An aspartate near the end of a helix marks the binding site on GreB, a transcription elongation factor from Gammaproteobacteria. Around it lie exposed hydrophobic side chains, several basic residues and the C-terminal tail.

Target sequence: MTRYRPPPPKSAPYVTPAGFEQLQEELRVLWKVERPEITRRVAEAAALGDRSENADYIYGKRRLGEIDRRVRYLSKRLDEVQIVDRLPDDTNRIFFGATIDIEREDGESLRYRIVGADEFDRQDHYISVDSPLAQQLLGKRKGDLISLSLDGQTTRYTIVAINYPSVADRRKNSSNAYNGRA

Starting antibody Fv: VH: EVQLVESGGGLVQPGGSLRLSCAASGFTLSNWLINWVRQAPGKGLEWVGEIRSILKDSTTHYAESVKGRFTISRDDSKNSLYLQMNSLKTEDTAVYYCARGHIPGVGTSPTPFGIAPWGQGTTVTVSS VL: DIVMTQTPLSLSVTPGQPASISCKSSQSLLDSDGDSLLNWVLQKPGQSPQRLIYEASNRDSGVPDRFSGSGSGTDFTLKISRVEAEDVGVYYCMQSLSPLTFGQGTKLEIK

Structure prediction before any mutation:
Amino acid sequence: MTRYRPPPPKSAPYVTPAGFEQLQEELRVLWKVERPEITRRVAEAAALGDRSENADYIYGKRRLGEIDRRVRYLSKRLDEVQIVDRLPDDTNRIFFGATIDIEREDGESLRYRIVGADEFDRQDHYISVDSPLAQQLLGKRKGDLISLSLDGQTTRYTIVAINYPSVADRRKNSSNAYNGRA
Amino acid sequence: EVQLVESGGGLVQPGGSLRLSCAASGFTLSNWLINWVRQAPGKGLEWVGEIRSILKDSTTHYAESVKGRFTISRDDSKNSLYLQMNSLKTEDTAVYYCARGHIPGVGTSPTPFGIAPWGQGTTVTVSS
Amino acid sequence: DIVMTQTPLSLSVTPGQPASISCKSSQSLLDSDGDSLLNWVLQKPGQSPQRLIYEASNRDSGVPDRFSGSGSGTDFTLKISRVEAEDVGVYYCMQSLSPLTFGQGTKLEIK
């Protein structure tokens, strides 16, 4: 009897406008710039004989495999994600895209921004919407108390401030992208 | 699987109105530029209009032949887009298609593995 | 508007023989990356259009390798190395640099 394995964890389908543009640019660079260059180098190594260019051929083939896997992932992810480009109806509550100031019970002040699973590595203060901390923060208001239990330790936090990016800042970022039509 | 399905076609008299729908599945419609294209009986393909992605503020553009009479809108909660056709003329008789365009915000190329889907079409007949 | 001109408008081909369709644009179709935004679309009898070639020379997934696109800027060619019965239909070139415009179509028939 084959042992059941649980499916991998699913990431939430949300992304910031900047995060979506970053994923698109990564896809463009991989497909239009990096992959053609690696393909050319592999062809040159093969034409000169494997023993004389063996490291370049082996590395290049491995890198092409990595690129193709990433391109496949990005293509599917760009189809699946939902761009969150609007302020929430209630800006006094924590939703996707919020920057939150919290105070830990020992008095330490912390700042986090809740962003998508595909973009949280962009900044040190970004946390994935899927993270345990973000899950405790979602839906809360200024002054609310939250608790986070990790590894048998419970830490309490108080929500001090909630901020969302301004409309002007969002429009500035959007206006720099050229329309693909022309 | 990425799909577009048109509906809402039918017979209408000149001067009448009709609303076409384009339902998307397998992708988030608002991430993409979507075109309406039509084909009159026995004729070639003609661009009708477009709605651009949410990154481009969902702006719309229209062919001169339909400007002021046709309106494109999108309902993100239903992952669907609409073509509202008013003041219809006999020359608007055609099969109407929706077709996905370019990757939003990066350039004009489709994704390397993406198919630029066309729907199956819906027929509009404007006849007295 | 960018005018797309196809030649020929009709082709009658013996099965197994090659076919070639020319498309010329009134303006350059090069984008800022240096890619030509020219597509080839096939409409089989009774069907909706389907894209065969994007960016002048890239085949879509599932398109047989007997189809090839070439050209850059303003002059483009679609070639079918060996025509098969399933290839019948109307072939359109389409530019996507600006609001879409289409060639007149080339009807491919089997002799």

All structures and outcomes here come from computation, and none reflects a measured affinity. Numbering is sequential along each chain; binder residues are labelled VH or VL, and unlabelled residues belong to GreB.

In the starting model, Asp79 meets VH Phe27, the backbone of VH Thr28 and the opposite charge of VH Arg100. CDR-H2 covers Pro17, Phe20 and Ile83, while CDR-H3 lies across Leu27, Trp31 and Val71. Acidic VL residues pair with Arg28 and Lys32, and VH Glu50 pairs with Arg181.

The first variant combines VH G105F, at a glycine grazing Gln24 and Tyr178, with VL D33E, at an aspartate salt-bridged to Arg28 and Lys32. It ranks about level with the start, which remains the current lead. The phenylalanine rests against Arg28, while the glutamate bridges only to Arg28, so a gain and a loss may cancel.

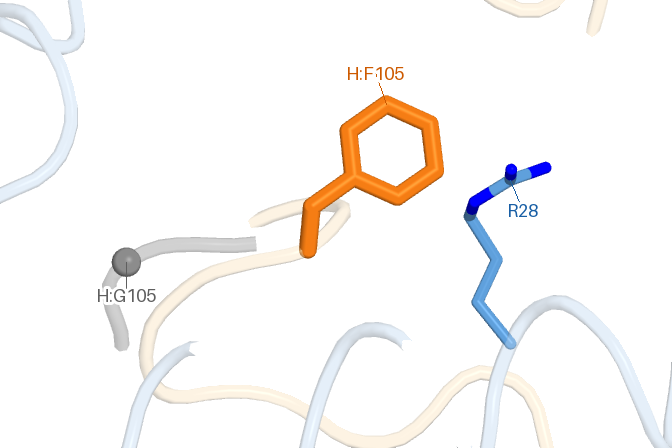
VH G105F beside Arg28, with the old binder overlaid on the new pose, the old side chain gray, the new one orange and the target blue. The close-ups each come from a single predicted structure, whose polar contacts are dashed; the text counts only contacts that most of the models share.

VH N35D, L55R, I103S and P112I come next. VH Leu55 covers Pro17, Phe20 and Ile83, and VH Pro112 sits against Trp31 and Val71; VH Asn35 and VH Ile103 only brush Arg181 and Gln24, respectively. Computed binding goes down sharply. No reliable pose emerges, but disruption of either hydrophobic contact is a plausible cause.

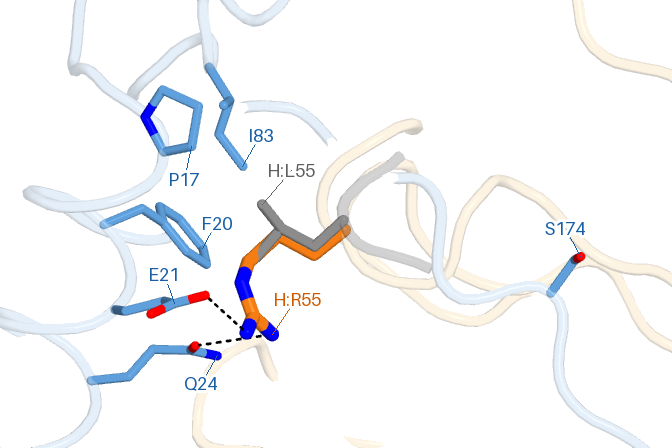
VH L55R among Pro17, Phe20, Glu21 and Ile83.

Another variant joins VH P112I to VH N31L, P104Q and G105T. VH Asn31 touches Phe20 and Ile83 and hydrogen-bonds to the Val81 backbone, whereas VH Pro104 and VH Gly105 make little or no contact. It ranks far lower, and its placement is uncertain. Leucine cannot form the asparagine's side-chain hydrogen bond, and the recurrence of P112I suggests that the proline may shape CDR-H3, although neither mutation is isolated.

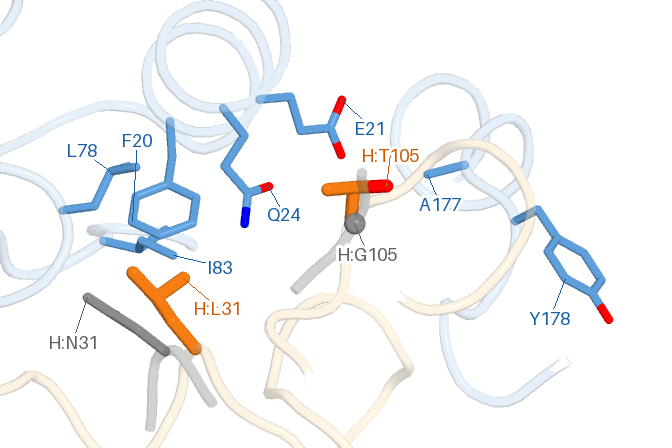
VH N31L and G105T, overlaid on the earlier pose, near Phe20, Gln24, Ile83 and Tyr178.

VH T28K and R52G replace a threonine hydrogen-bonded to the backbones of Asp79 and Val81 and an arginine that just reaches Asn179. Computed binding goes up, and this variant becomes the current lead. The lysine keeps only the main-chain bond to Asp79, and the glycine makes no lasting contact. The contacts do not explain the gain.

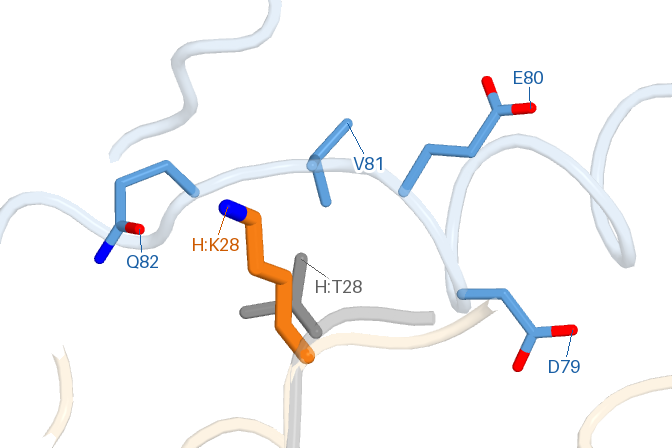
VH T28K alongside Asp79, Glu80, Val81 and Gln82.

On this background, VH F27T, N35D and F113N accompany VL E55R. VH Phe27 leans on Asp79, VH Asn35 has no stable partner, VH Phe113 skims Val71 and Arg72, and VL Glu55 pairs with Lys32. The ranking is essentially unchanged, and the mutations are not kept. VH Thr27 and VH Trp32 now hydrogen-bond to Asp79, and VH Asp35 bridges to Arg181. These gains may be offset as VL Arg55 faces the like-charged Lys32 and VH Pro112 leaves Trp31.

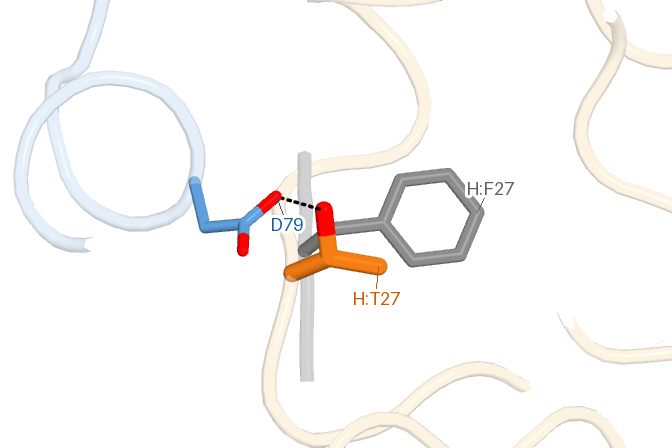
VH F27T next to Asp79.

VH G26A and VL S98T alter residues at the fringes of Asp79 and Arg181, respectively. Computed binding holds steady, so the current lead stays. Both contacts remain marginal, suggesting that the added methyl groups find little to fill.

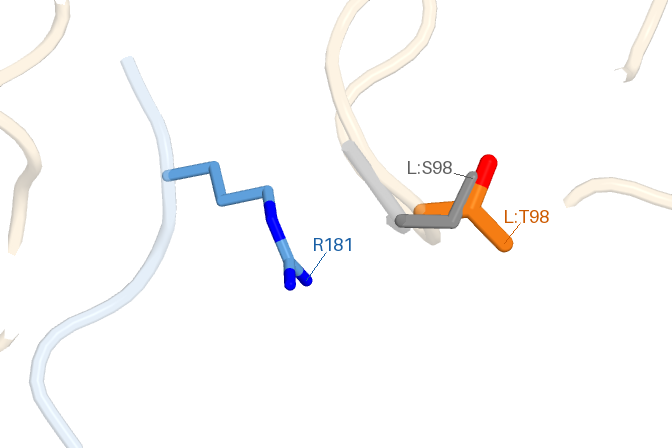
VL S98T next to Arg181.

The next variant carries VH G26N and H102W with VL D33Y and L97T. VL Asp33 forms a salt bridge with Arg28, while VH Gly26, VH His102 and VL Leu97 lightly touch Asp79, Gly180 and Arg181, respectively. It ranks alongside the current lead and is set aside. The tryptophan reaches Ala182 and the tyrosine lies against Arg28, so added surface may compensate for the lost charge pair.

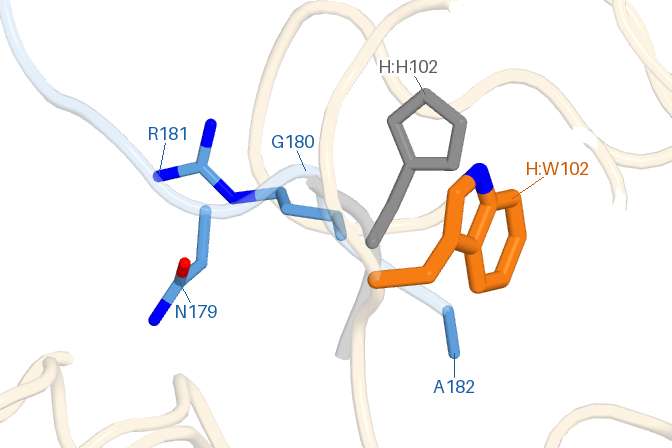
VH H102W near Asn179, Gly180, Arg181 and Ala182.

VH E50Q, L55V and D57W are combined with VL L100W, at a position off the interface. VH Glu50 pairs with Arg181 and VH Asp57 with Arg171, while VH Leu55 covers the Phe20 patch and has a backbone hydrogen bond to Ser174. Computed binding hardly moves, and the current lead stands. Both salt bridges disappear, but valine still covers the patch, VH Trp57 meets Arg171 and Ser175, and VH Trp32 bonds to Asp79, which may balance the losses.

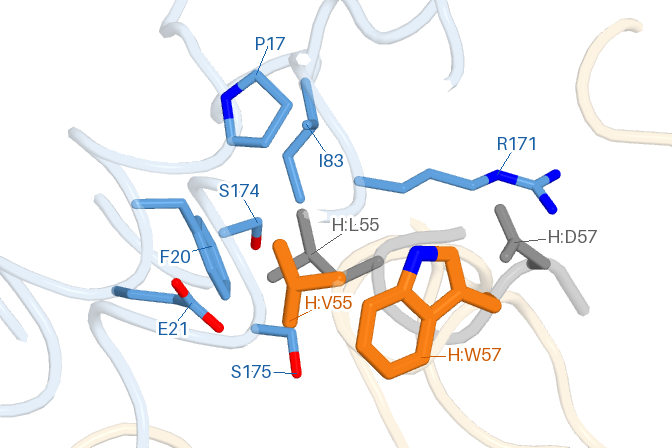
VH L55V and D57W with Pro17, Phe20, Ile83, Arg171 and Ser175.

The reversion VH K28T comes with VH I103Q, V106I and T111N. In that order, the old residues bond to the Asp79 backbone, graze Tyr178, contact Leu27 and hydrogen-bond to Ser75. This variant ranks far lower. Its pose shifts, and although VH Thr28 adds bonds to the Glu80 and Val81 backbones, VH Ile106 leaves Leu27 and VH Asn111 loses Ser75. A loosened hold by CDR-H3 is a likely explanation.

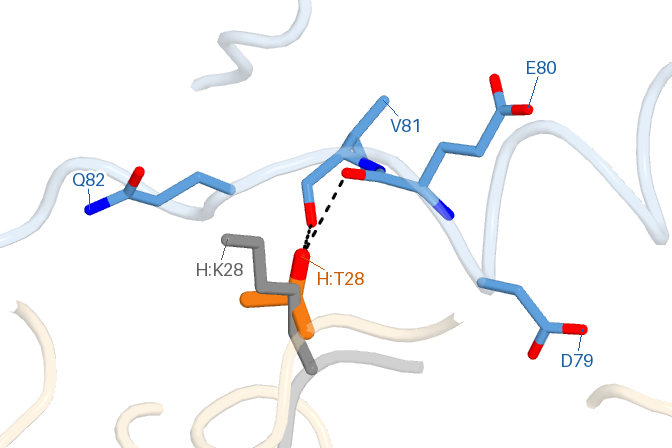
VH K28T alongside Asp79, Glu80, Val81 and Gln82.

VH L55D and P104V change the leucine on the Phe20 patch and a proline skimming Ala177 and Tyr178. The result ranks about the same and is not carried forward. The aspartate stays on the patch, close to the like-charged Glu21, and VH Asn31 loses Ile83. Compensation may come from VH Lys56 pairing with Glu21, VH Val104 meeting Tyr178, and new CDR-H1 contacts with Asp79 and Glu80.

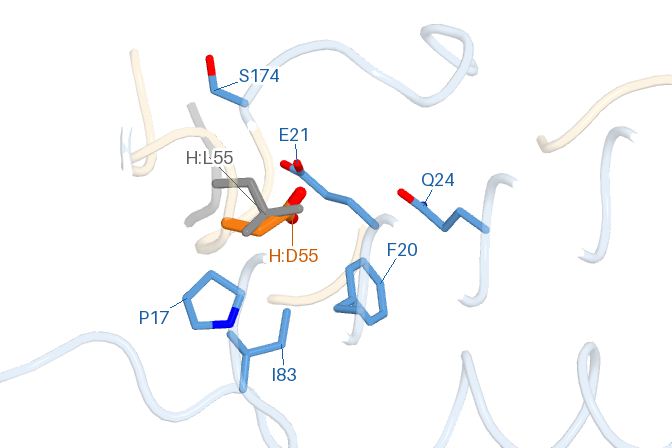
VH L55D among Pro17, Phe20, Glu21 and Ile83.

VH N31R and D57S are tested with VL L97F and S98R. In the current lead, VH Asn31 nestles against Phe20 and Ile83 and bonds to the Leu78 and Val81 backbones; VH Asp57 pairs with Arg171, and both VL residues brush Arg181. Computed binding goes down steeply, with no dependable pose. A bulky arginine may not fit the asparagine's niche, and added positive charge near Arg181 could also contribute.

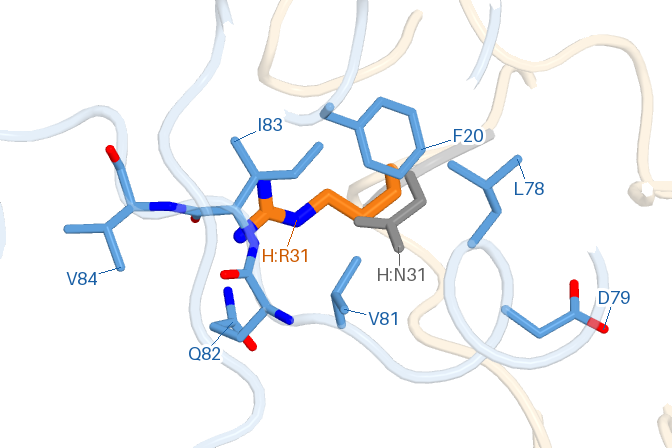
VH N31R, overlaid on the earlier pose, near Phe20, Leu78, Val81 and Ile83.

VH G26K and VL S96Y enlarge residues that only just reach Asp79 and Arg181, respectively. Rank changes little, leaving the current lead in place. The lysine remains peripheral and the tyrosine finds no steady partner, which probably explains the indifference.

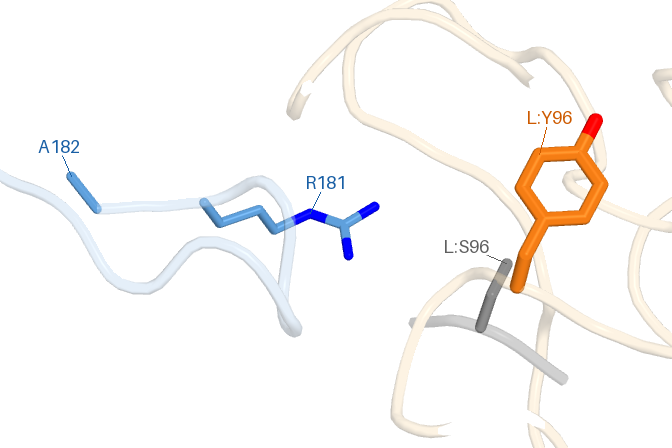
VL S96Y near Arg181 and Ala182.

VH D57R and P110Q are joined by VL D31G and E55P. VH Asp57 and VL Glu55 bridge to Arg171 and Lys32, respectively; VH Pro110 grazes Leu27 and Ser75, and VL Asp31 has no regular contact. The variant ranks lower. Both bridges are lost, VH Arg57 lies against the like-charged Arg171, and the other new residues engage nothing consistently, though VL Ser96 gains Arg181. Poorer charge matching or altered loop shape could be responsible.

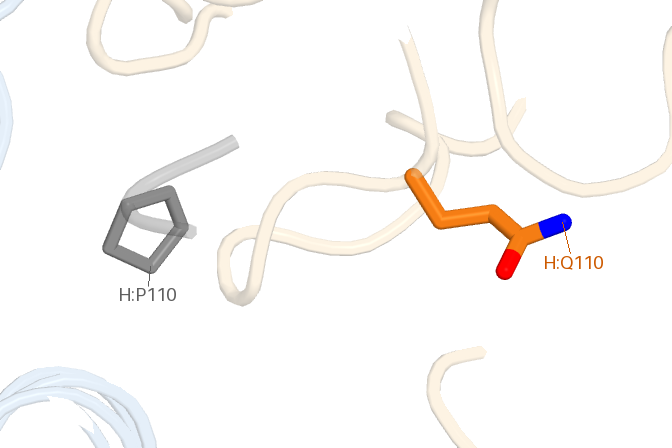
VH P110Q, with the old binder overlaid on the new pose and no target residue close enough to draw.

VH S53K and P110E replace a serine without a stable target contact and the same proline beside Leu27 and Ser75. Computed binding goes down by a large margin, and the complex cannot be modelled with confidence. Losing the proline may loosen CDR-H3, or the lysine may crowd CDR-H2.

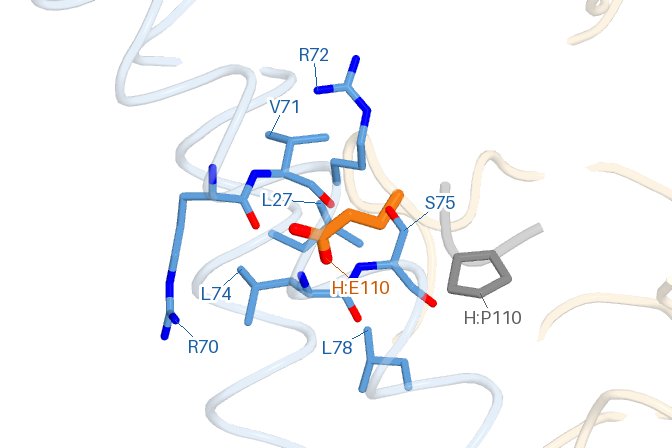
VH P110E, overlaid on the earlier pose, near Leu27, Val71, Leu74 and Ser75.

In another variant, VH S53V, K56S and G101Q accompany VL L97E. VH Ser53 and VH Gly101 have no lasting contact with GreB, VH Lys56 skims Ser175, Asn176 and Tyr178, and VL Leu97 brushes Arg181. It ranks far lower and yields no trustworthy pose. Such faint contacts do not explain the drop; the small residues at VH 53 and VH 101 may support loop conformation.

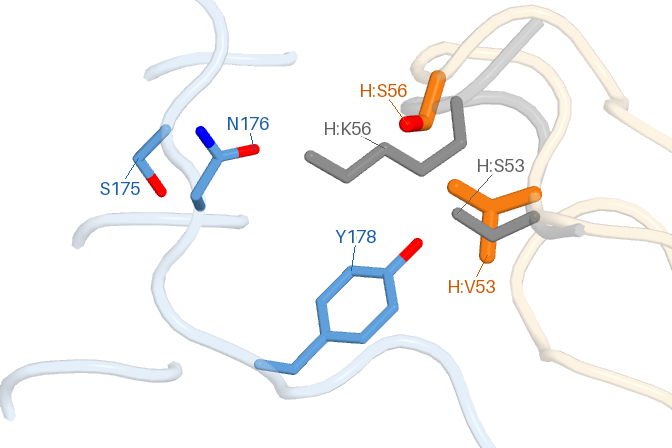
VH K56S and S53V, overlaid on the earlier pose, near Ser175, Asn176 and Tyr178.

VH L55I, D57R, S109P and G114Q alter the leucine on the Phe20 patch, the aspartate paired with Arg171, and CDR-H3 residues lacking steady contacts. Computed binding goes up, making this variant the current lead. In a shifted pose, VH Pro109 rests on Leu27, Arg28 and Lys32, VH Gln114 meets Ser75, VH Thr111 gains Trp31 and VH Trp32 bonds to Asp79. VH Ile55 keeps the patch covered, though VH Asn31 loses Ile83. Broader CDR-H3 contact may outweigh repulsion between VH Arg57 and Arg171, but no single mutation can be credited.

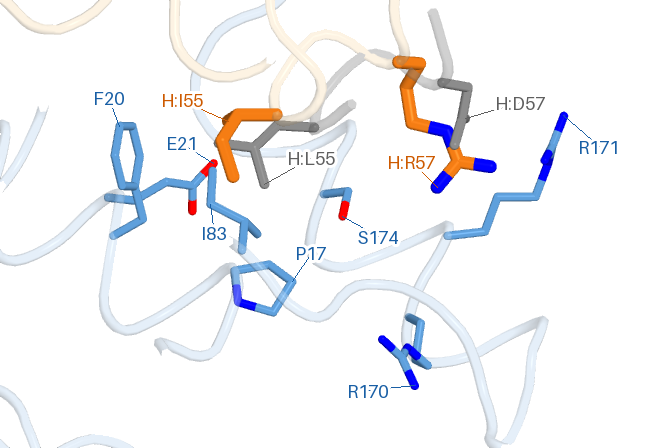
VH L55I and D57R with Pro17, Phe20, Glu21, Ile83 and Arg171.

This variant is the best overall, carrying VH T28K, R52G, L55I, D57R, S109P and G114Q with VL unchanged. It ranks far higher than the start, and its interface is predicted with moderate confidence.

Final sequence: VH: EVQLVESGGGLVQPGGSLRLSCAASGFKLSNWLINWVRQAPGKGLEWVGEIGSIIKRSTTHYAESVKGRFTISRDDSKNSLYLQMNSLKTEDTAVYYCARGHIPGVGTPPTPFQIAPWGQGTTVTVSS VL: DIVMTQTPLSLSVTPGQPASISCKSSQSLLDSDGDSLLNWVLQKPGQSPQRLIYEASNRDSGVPDRFSGSGSGTDFTLKISRVEAEDVGVYYCMQSLSPLTFGQGTKLEIK

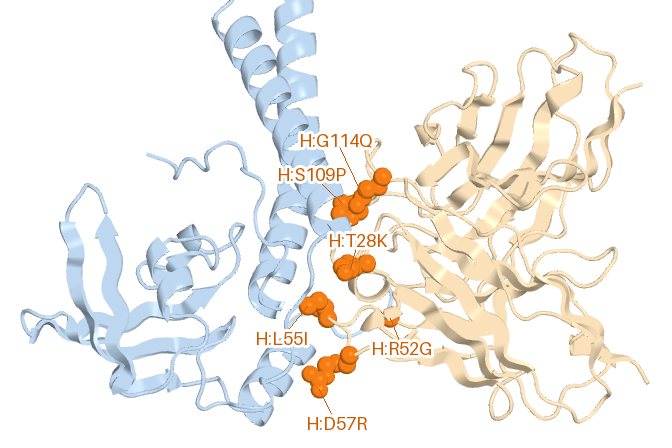
The whole final complex, with GreB pale blue, the binder pale orange and side chains that differ from the start as orange spheres.

The predictions favor a binder that surrounds Asp79 with a backbone hydrogen bond from VH 28, an aromatic donor at VH Trp32 and a positive charge at VH Arg100. Nearby, they favor the compact amide of VH Asn31 against the target backbone. Aliphatic residues at VH 54 and VH 55 cover the Phe20 and Ile83 patch, although VH 55 also tolerates aspartate in one combination. The helical face around Leu27, Trp31, Val71 and Ser75 suits prolines at VH 109, 110 and 112, with a hydrogen-bonding threonine at VH 111.

Acidic residues at VL 33, 35 and 55 complement Arg28 and Lys32, as VH Glu50 does Arg181, but several salt bridges appear exchangeable for other contacts. Substitutions at the peripheral VH Gly26 bring no evident benefit. The predictions disfavor combinations that replace VH Asn31, enlarge VH Ser53 or disturb VH Pro110 through Pro112, though each of these cautions rests on variants carrying more than one mutation.